# Fitting a nanobody to nucleoid-associated protein KDK54_10330

The surface this nanobody covers is part strand and part helix, with hydrophobic side chains scattered among polar and charged ones. It belongs to the target, nucleoid-associated protein KDK54_10330 from Leptospiraceae.

Target sequence: MLGKKLGQLSDTLSKMKDMKKQMAAAQKRIALIRVTATAGAGMVDVTVSGDGIVTNIKIKKELFEGDDVKMLEDLILSATNEALKKSKEAMAHELKSVTGGMDTSELGKMFGLDGD

Starting nanobody: QVQLQESGGGLVQAGGSLRLSCAASGSISSFNAMGWYRQAPGKEREFVAGILRNGDTVYADSVKGRFTISRDNAKNTVYLQMNSLKPEDTAVYYCAVNPNEDGDVFPDDDDYWDYWGQGTQVTVSS

Co-folded model of the target and the binder:
Amino acid sequence: MLGKKLGQLSDTLSKMKDMKKQMAAAQKRIALIRVTATAGAGMVDVTVSGDGIVTNIKIKKELFEGDDVKMLEDLILSATNEALKKSKEAMAHELKSVTGGMDTSELGKMFGLDGD
Amino acid sequence: QVQLQESGGGLVQAGGSLRLSCAASGSISSFNAMGWYRQAPGKEREFVAGILRNGDTVYADSVKGRFTISRDNAKNTVYLQMNSLKPEDTAVYYCAVNPNEDGDVFPDDDDYWDYWGQGTQVTVSS
């Protein structure tokens, strides 16, 4: 009985060490992901990294030279939020491969990766 | 549909420079994401650099500061300027594209990249 419990503990510790290593590798891959969203039929283009950093915003001159600041603000907001959504989905996909298909919602709560 | 042709590989001494080119031809001309990968003998293919139509770039840590990716959208061509080359940069270099107009850069998702070039050999001698 005691040797069986020690073997189970050793197996568990080994799995946690492997998951920690794979999680670190996944975080590196996530930081290299770039996702893009557009608004206004391509007038605004926003790029976000897999770890949620806005890395680029591109605005066509026609929109900038127009005298409609509210429209510009609305398009930037729309494209940014869509790109952030894609970024969140990309991160979740990478984390799923690390957990061997374990429910990412439960892992998000366990590691604090999902603020919901 | 899409053909990718790499060029510019060769033999170079350590510390030297090479510039790779990859021209895309075919029925599709509006790729958003283009990238470079490399594969050394006996190793897994690895991400080198990616670029989006809007000019945003991303680099693997091993090449950051030494390699520069760029593109000419009018020619549908992606370039990789490789400076300060090291023997460990020796590999076959592949360009890759995702055909979607809103395609993204996923460095370690080989299935995401639908089209790959045939590869060009880069050999860096010590």
């Amino acid at each position: 009985m005691l040797g069986k419990k020690l073997g189970q503990l050793s197996d568990t510790l080994s799995k946690m060490k492997d998951m920690k290593k794979q999680m670190a590798a996944a975080q590196k891959r996530i930081a290299l992901i770039r996702v893009t969203a557009t608004a206004g039929a391509g007038m605004v283009d926003v790029t976000v990294s897999g770890d949620g950093i806005v890395t680029n915003i591109k605005i066509k001159k026609e929109l900038f030279e127009g005298d409609d600041v509210k429209m510009l603000e609305d398009l930037i907001l729309s494209a940014t939020n869509e790109a952030l959504k894609k970024s969140k989905e990309a991160m979740a996909h990478e984390l799923k491969s690390v957990t061997g298909g374990m429910d990412t919602s439960e892992l998000g709560k366990m590691f604090g990766l999902d603020g919901d | 549909q899409v053909q990718l042709q790499e060029s510019g590989g060769g033999l170079v001494q350590a510390g030297g420079s090479l510039r790779l080119s990859c021209a895309a031809s075919g029925s599709i001309s509006s790729f958003n994401a283009m990238g470079w990968y490399r594969q050394a003998p006996g190793k897994e293919r690895e991400f080198v650099a990616g670029i989006l139509r809007n000019g945003d770039t991303v680099y693997a840590d091993s090449v950051k500061g030494r390699f520069t990716i760029s593109r000419d959208n009018a020619k549908n061509t992606v370039y990789l300027q490789m400076n300060s080359l090291k023997p460990e940069d020796t590999a076959v270099y592949y360009c890759a594209v995702n055909p979607n107009e809103d395609g993204d850069v996923f460095p370690d998702d080989d299935d995401y990249w639908d089209y790959w070039g045939q590869g060009t050999q880069v050999t860096v001698s010590s």

All structures and binding outcomes here are computed estimates, and none has been measured. Each step makes replacements in the parent, the best binder so far. Numbering runs sequentially along each chain and follows no antibody scheme.

## 1. Positions 56 and 105

In the binder's CDR2 loop, Asp56 forms a salt bridge with target Arg34, hydrogen-bonds to Thr55 and rests against Asn56. In CDR3, Val105 touches target Arg34 and pairs with its backbone. Does p.Asp56Asn with p.Val105Ala bring stronger predicted binding than the parent's?

No, predicted binding weakens greatly. The variant has no reliable placement on the target, so contacts cannot show which replacement is responsible.

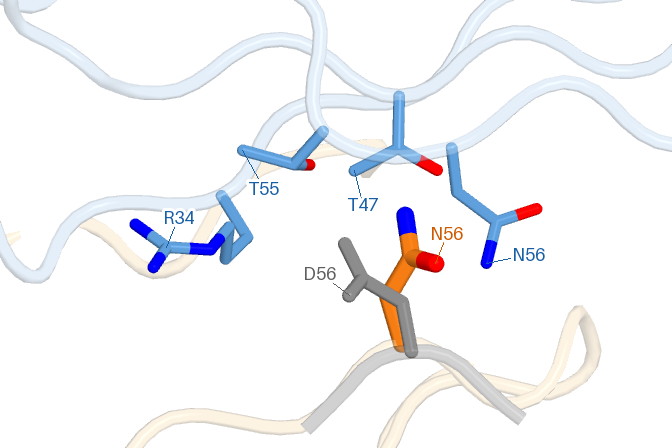
The replacement p.Asp56Asn is laid onto the parent's pose near target Arg34, Thr55 and Asn56, with the old side chain gray, the new one orange and target residues blue. Dashes in these pictures mark polar contacts in a single prediction; the text follows the consensus of the predictions, so the two can differ.

## 2. Positions 105 and 107

Binder Val105 lies along target Arg34, while Pro107 sits against target Leu32 and Ile33. Is any binding penalty predicted from p.Val105Ser with p.Pro107Asn?

Yes, a large one, and the bound arrangement becomes uncertain. Two polar side chains may be poor substitutes for nonpolar packing here.

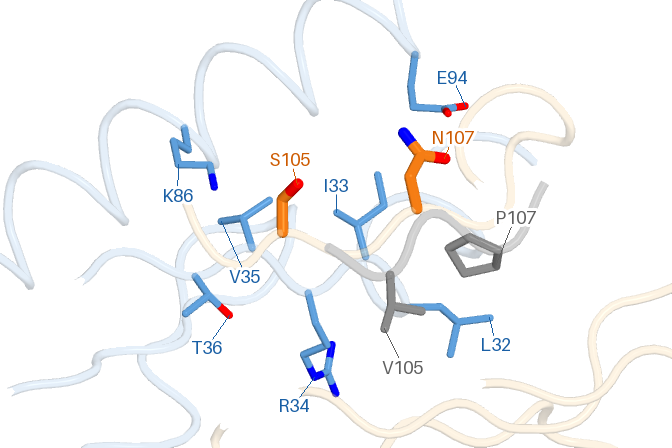
Both p.Val105Ser and p.Pro107Asn are overlaid on the parent's pose beside target Leu32, Ile33 and Arg34.

## 3. Positions 103 and 109

Neither Gly103 nor Asp109 in CDR3 touches the target consistently. Is predicted binding better, worse or the same with p.Gly103Arg and p.Asp109Arg?

Better, and this variant becomes the parent. Arg103 leans on target Thr36 and forms a salt bridge with Asp45, while Arg109 grazes target Glu94. Binder Leu52 shifts from target Thr47 to Arg34, and binder Asn54 loses its hydrogen bond to Asp45. Positive charge plausibly suits the two acidic neighbors, though neither arginine can be credited alone.

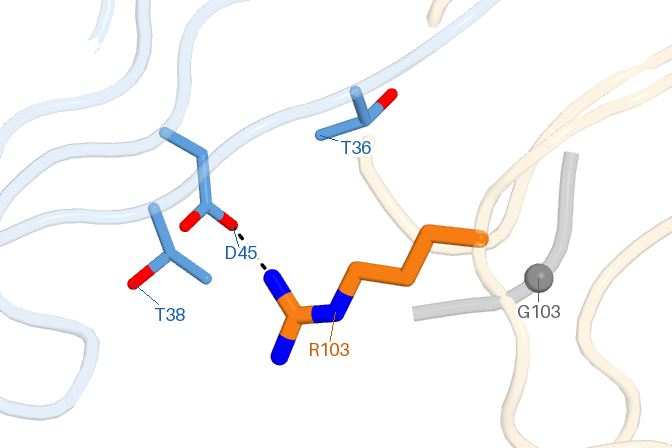
The replacement p.Gly103Arg appears with target Thr36, Thr38 and Asp45.

## 4. Positions 56 and 109

Binder Asp56 now contacts target Thr55 and Asn56, and Arg109 just reaches target Glu94. Does p.Asp56Asn with p.Arg109Lys strengthen modelled binding?

No, it weakens sharply, and no dependable complex emerges. Lysine keeps the positive charge but changes its shape; its share of the loss is unclear.

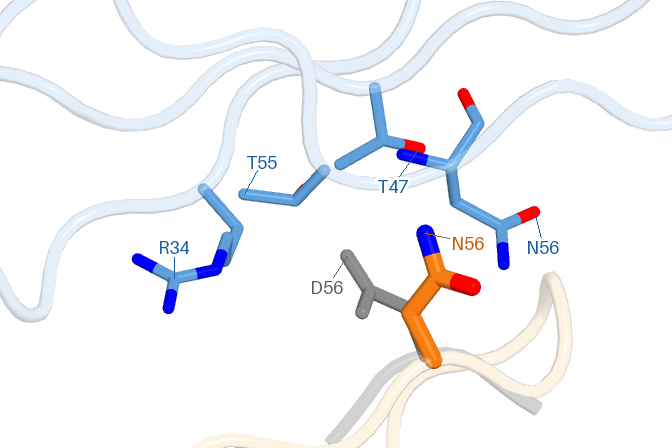
Here p.Asp56Asn is superimposed on the parent's pose near target Arg34, Thr55 and Asn56.

## 5. Position 56

Binder Asp56 hydrogen-bonds to target Thr55 and nestles against it and Asn56. Is there a computed binding penalty from p.Asp56Asn alone?

Yes, there is a penalty. The new asparagine hydrogen-bonds to target Arg34 and Thr55 and still touches target Asn56, so the contacts do not explain the decline.

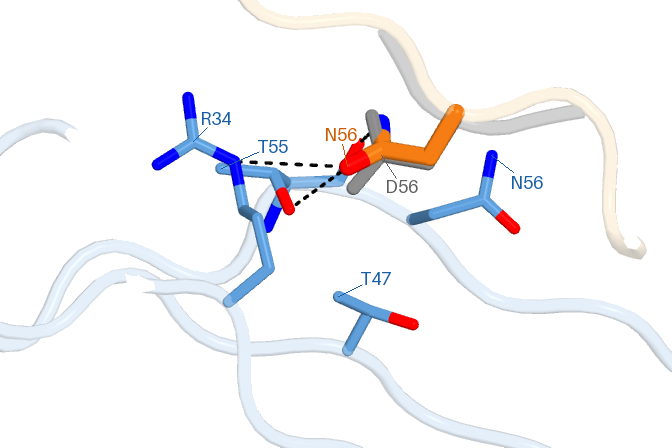
The replacement p.Asp56Asn is shown among target Arg34, Thr47, Thr55 and Asn56.

## 6. Positions 52 and 56

Binder Leu52 rests on target Arg34, and Asp56 bonds to target Thr55. Is the variant with p.Leu52Glu and p.Asp56Ala expected to bind better than the parent, worse or the same?

Far worse, with no trustworthy pose. Glutamate gives up a hydrophobic side chain and alanine offers little contact surface, so either could contribute.

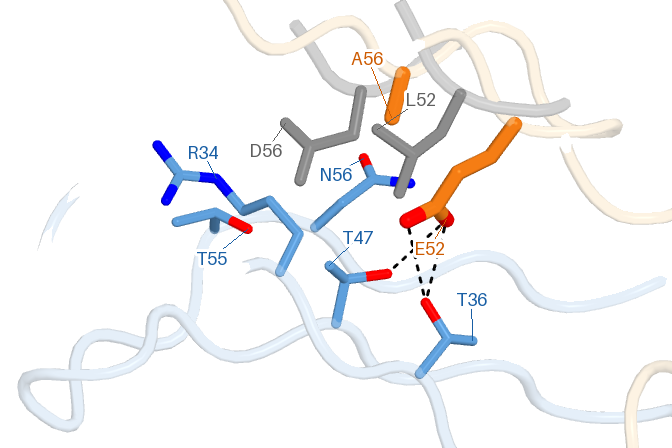
Both p.Leu52Glu and p.Asp56Ala appear near target Arg34, Thr47 and Thr55.

## 7. Position 58

Val58 in CDR2 tucks against target Leu32 and Arg34. Does p.Val58Tyr bring about stronger predicted binding?

No, the prediction is much weaker, and the binder's position is unresolved. Tyrosine may fit poorly in a spot suited to a compact, nonpolar side chain.

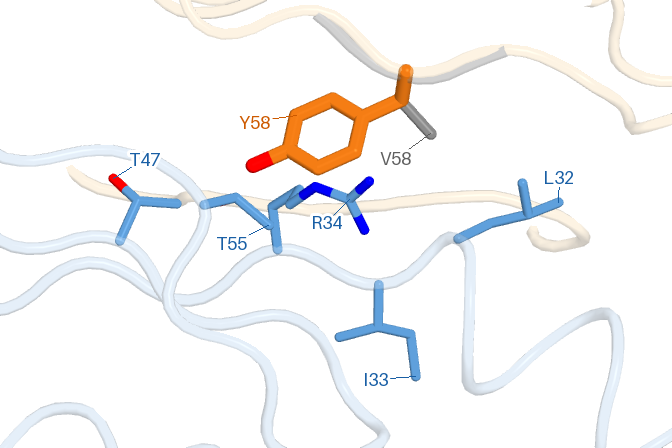
The replacement p.Val58Tyr is laid onto the parent's pose by target Leu32, Ile33 and Arg34.

## 8. Positions 58 and 104

Binder Val58 touches target Leu32 and Arg34. Binder Asp104 meets target Val35, hydrogen-bonds to the Thr36 backbone and forms a salt bridge with Lys86. Do p.Val58Asn and p.Asp104Leu carry a modelled binding penalty?

Yes, a heavy one, leaving no credible interface to inspect. Losing valine's nonpolar fit could be the cause, but the two effects cannot be separated.

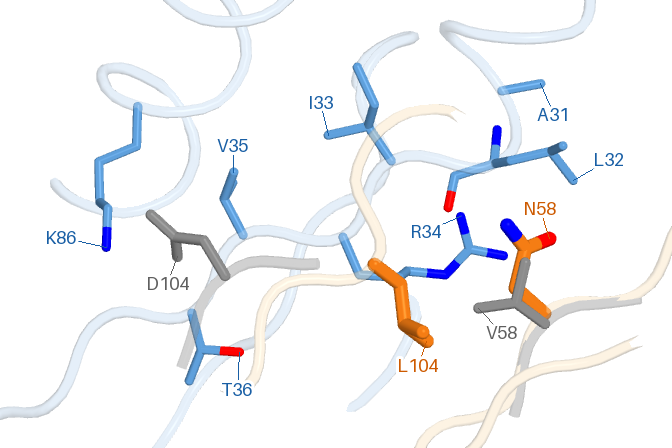
Both p.Val58Asn and p.Asp104Leu are overlaid on the parent's pose near target Leu32, Arg34, Val35 and Lys86.

## 9. Position 108

Asp108 in CDR3 presses against Arg29 on a target helix. Is predicted binding better, worse or the same with p.Asp108Gly?

Better, so the glycine is carried forward. It only brushes target Arg29, and binder Asp56 loses its packing against target Thr55. Removing the side chain may relieve crowding or let the loop bend more comfortably.

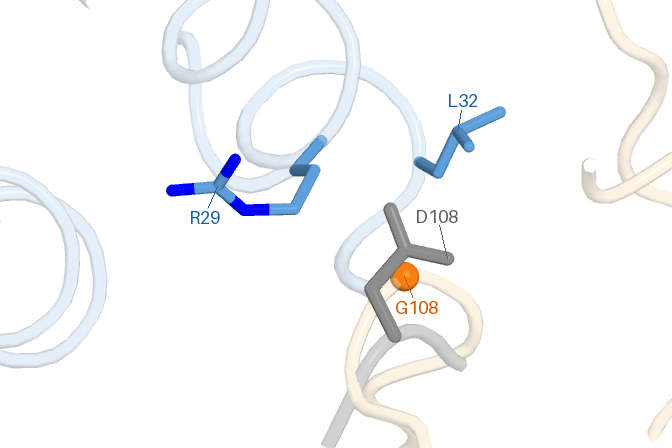
The replacement p.Asp108Gly is drawn beside target Arg29 and Leu32.

## 10. Positions 54 and 108

Binder Asn54 hydrogen-bonds to target Thr47, and Gly108 skims target Arg29. Does p.Asn54Ser with p.Gly108Ser give stronger computed binding?

No, it falls steeply, without a convincing placement. Serine might be too short at 54, too restrictive at 108, or both.

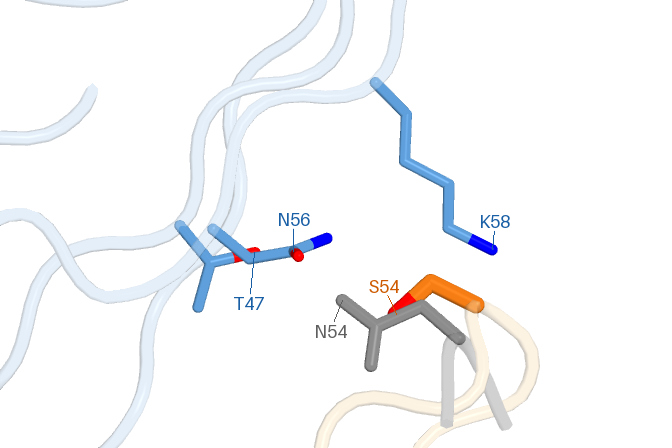
The replacement p.Asn54Ser appears with target Thr47, Asn56 and Lys58.

## 11. Position 58

Binder Val58 still sits against target Leu32 and Arg34. Is any binding penalty expected from p.Val58Gln?

Yes, a severe one, and the pose is again uncertain. Tyrosine, asparagine and glutamine all add polar groups and remove valine's branching next to the backbone, which suggests that this spot favors its compact hydrophobic shape.

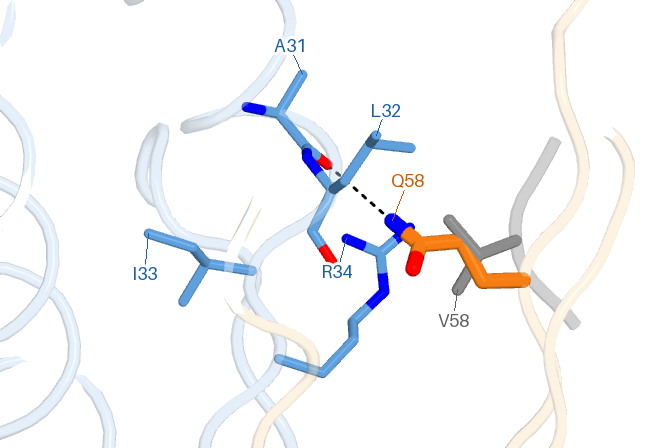
The replacement p.Val58Gln is shown by target Leu32, Ile33 and Arg34.

## 12. Positions 104 and 107

Binder Asp104 touches target Val35 and makes polar links to Thr36 and Lys86, while Pro107 rests on target Leu32. With p.Asp104Val and p.Pro107Phe, is modelled binding better, worse or the same?

Far better, and both replacements enter the parent. Val104 gives up the polar links but stays against target Val35. Phe107 lies against target Leu32 and Arg34 and pairs with the Leu32 backbone. Binder Arg103 gains a backbone pairing with target Thr36, Asn54 a backbone hydrogen bond to target Lys58, and Phe106 contact with target Ala90. Binder Val58 leaves target Leu32.

Unlike proline, phenylalanine has a backbone NH to donate, which may help CDR3 run along the target strand. Valine also favors strand geometry, so the credit belongs to the pair.

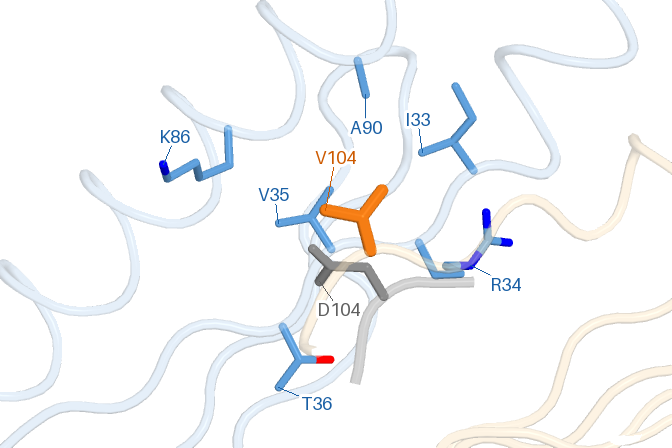
The replacement p.Asp104Val appears among target Val35, Thr36 and Lys86.

## 13. Position 108

Binder Gly108 makes only glancing contact with target Arg29 and Leu32. Does p.Gly108Glu strengthen predicted binding?

No, it weakens greatly. Glutamate settles against both residues, but binder Phe106 loses target Ala90 and Glu94, and binder Asn54 loses its backbone bond to target Lys58. A side chain here may displace the loop, outweighing any attraction to Arg29.

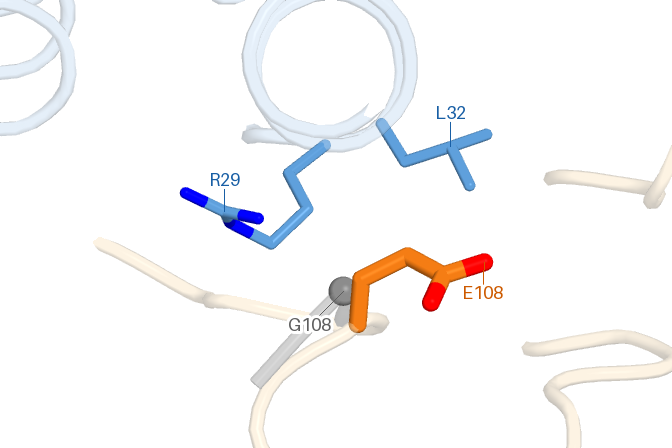
The replacement p.Gly108Glu is drawn with target Arg29 and Leu32.

## 14. Positions 103 and 105

Binder Arg103 and Val105 pair backbone to backbone with target Thr36 and Arg34, respectively. Is there a computed binding penalty from p.Arg103His with p.Val105Gln?

Yes, a penalty appears, although both backbone bonds survive. Binder Leu52 loses target Arg34 and Phe106 loses target Glu94, while binder Asp56 and Val58 gain contacts. The new side chains may shift how the binder sits, but the cause is unclear.

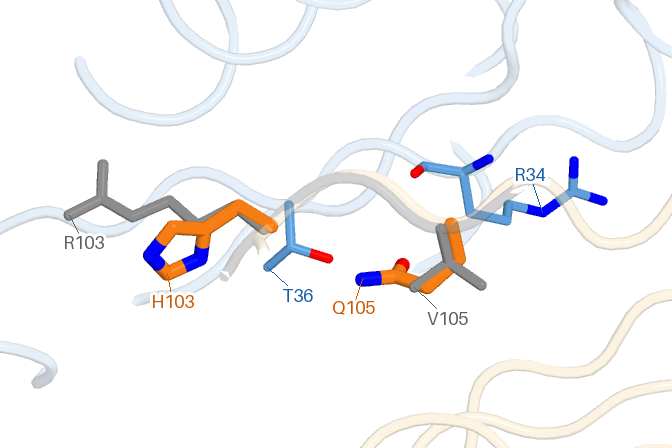
Both p.Arg103His and p.Val105Gln appear beside target Arg34 and Thr36.

## 15. Positions 103 and 108

Binder Arg103 holds the backbone of target Thr36, and Gly108 grazes target Arg29 and Leu32. Is predicted binding better, worse or the same with p.Arg103Tyr and p.Gly108His?

Far worse. Tyr103 keeps the backbone bond and reaches target Lys86. His108 contacts target Arg29, Leu32 and Ile33 and hydrogen-bonds to Glu94. Yet binder Phe106 and Asn54 suffer the same losses as in step 13, which points toward bulk at 108 without clearing the tyrosine.

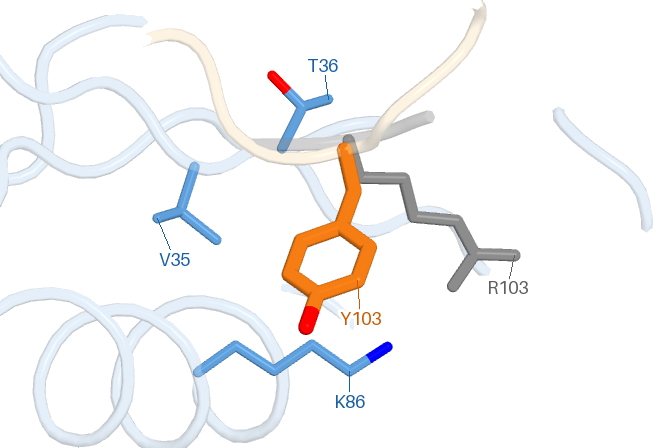
The replacement p.Arg103Tyr is shown near target Val35, Thr36 and Lys86.

## 16. Position 56

Binder Asp56 hydrogen-bonds to target Thr55 and touches target Asn56. Does p.Asp56Val bring stronger modelled binding?

No, it roughly matches the parent, which is retained. Valine still touches target Asn56, but the Thr55 bond disappears, as does binder Asn54's backbone bond to target Lys58. Negative charge therefore seems dispensable here, leaving asparagine's earlier penalty unexplained.

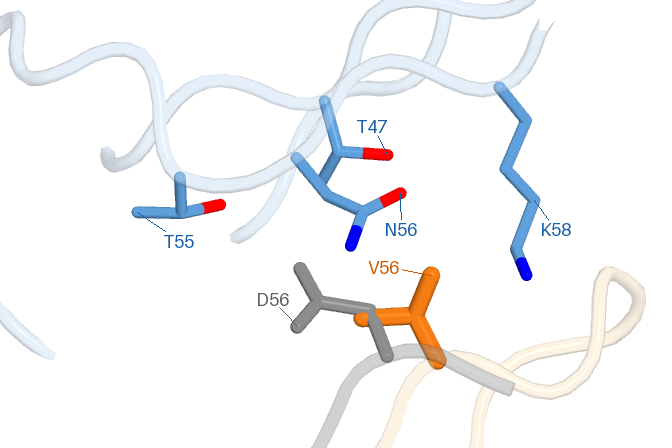
The replacement p.Asp56Val appears with target Thr55, Asn56 and Lys58.

## What this target wants

The best design comes from step 12 and is predicted to bind far better than the start, with a confidently modelled interface. It carries p.Gly103Arg, p.Asp104Val, p.Pro107Phe, p.Asp108Gly and p.Asp109Arg.

Final sequence: QVQLQESGGGLVQAGGSLRLSCAASGSISSFNAMGWYRQAPGKEREFVAGILRNGDTVYADSVKGRFTISRDNAKNTVYLQMNSLKPEDTAVYYCAVNPNEDRVVFFGRDDYWDYWGQGTQVTVSS

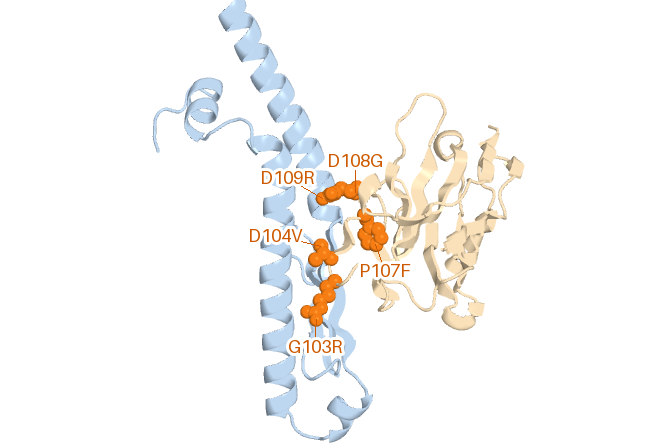
The whole final complex shows the target in pale blue and the binder in pale orange, with side chains that differ from the start as orange spheres.

The predictions favor a CDR3 whose backbone at 103, 105 and 107 pairs with target Thr36, Arg34 and Leu32. Nonpolar side chains accompany it: Val104 on target Val35, Phe106 on target Ile33, Ala90 and Glu94, and Phe107 on target Leu32 and Arg34. Glycine is preferred at 108. The arginines at 103 and 109 are favored as a pair, though only Arg109 ends with a salt bridge, to target Glu94.

Outside CDR3, the favored design keeps Leu52 and compact Val58 against target Arg34, framework Phe47 on target Leu32, and Asn54 bonded to target Thr47 and Lys58. Binder position 56 accepts aspartate or valine.

The predictions discourage asparagine at binder position 56, bulky or polar residues at 58, and large side chains at 108, even when these add contacts of their own.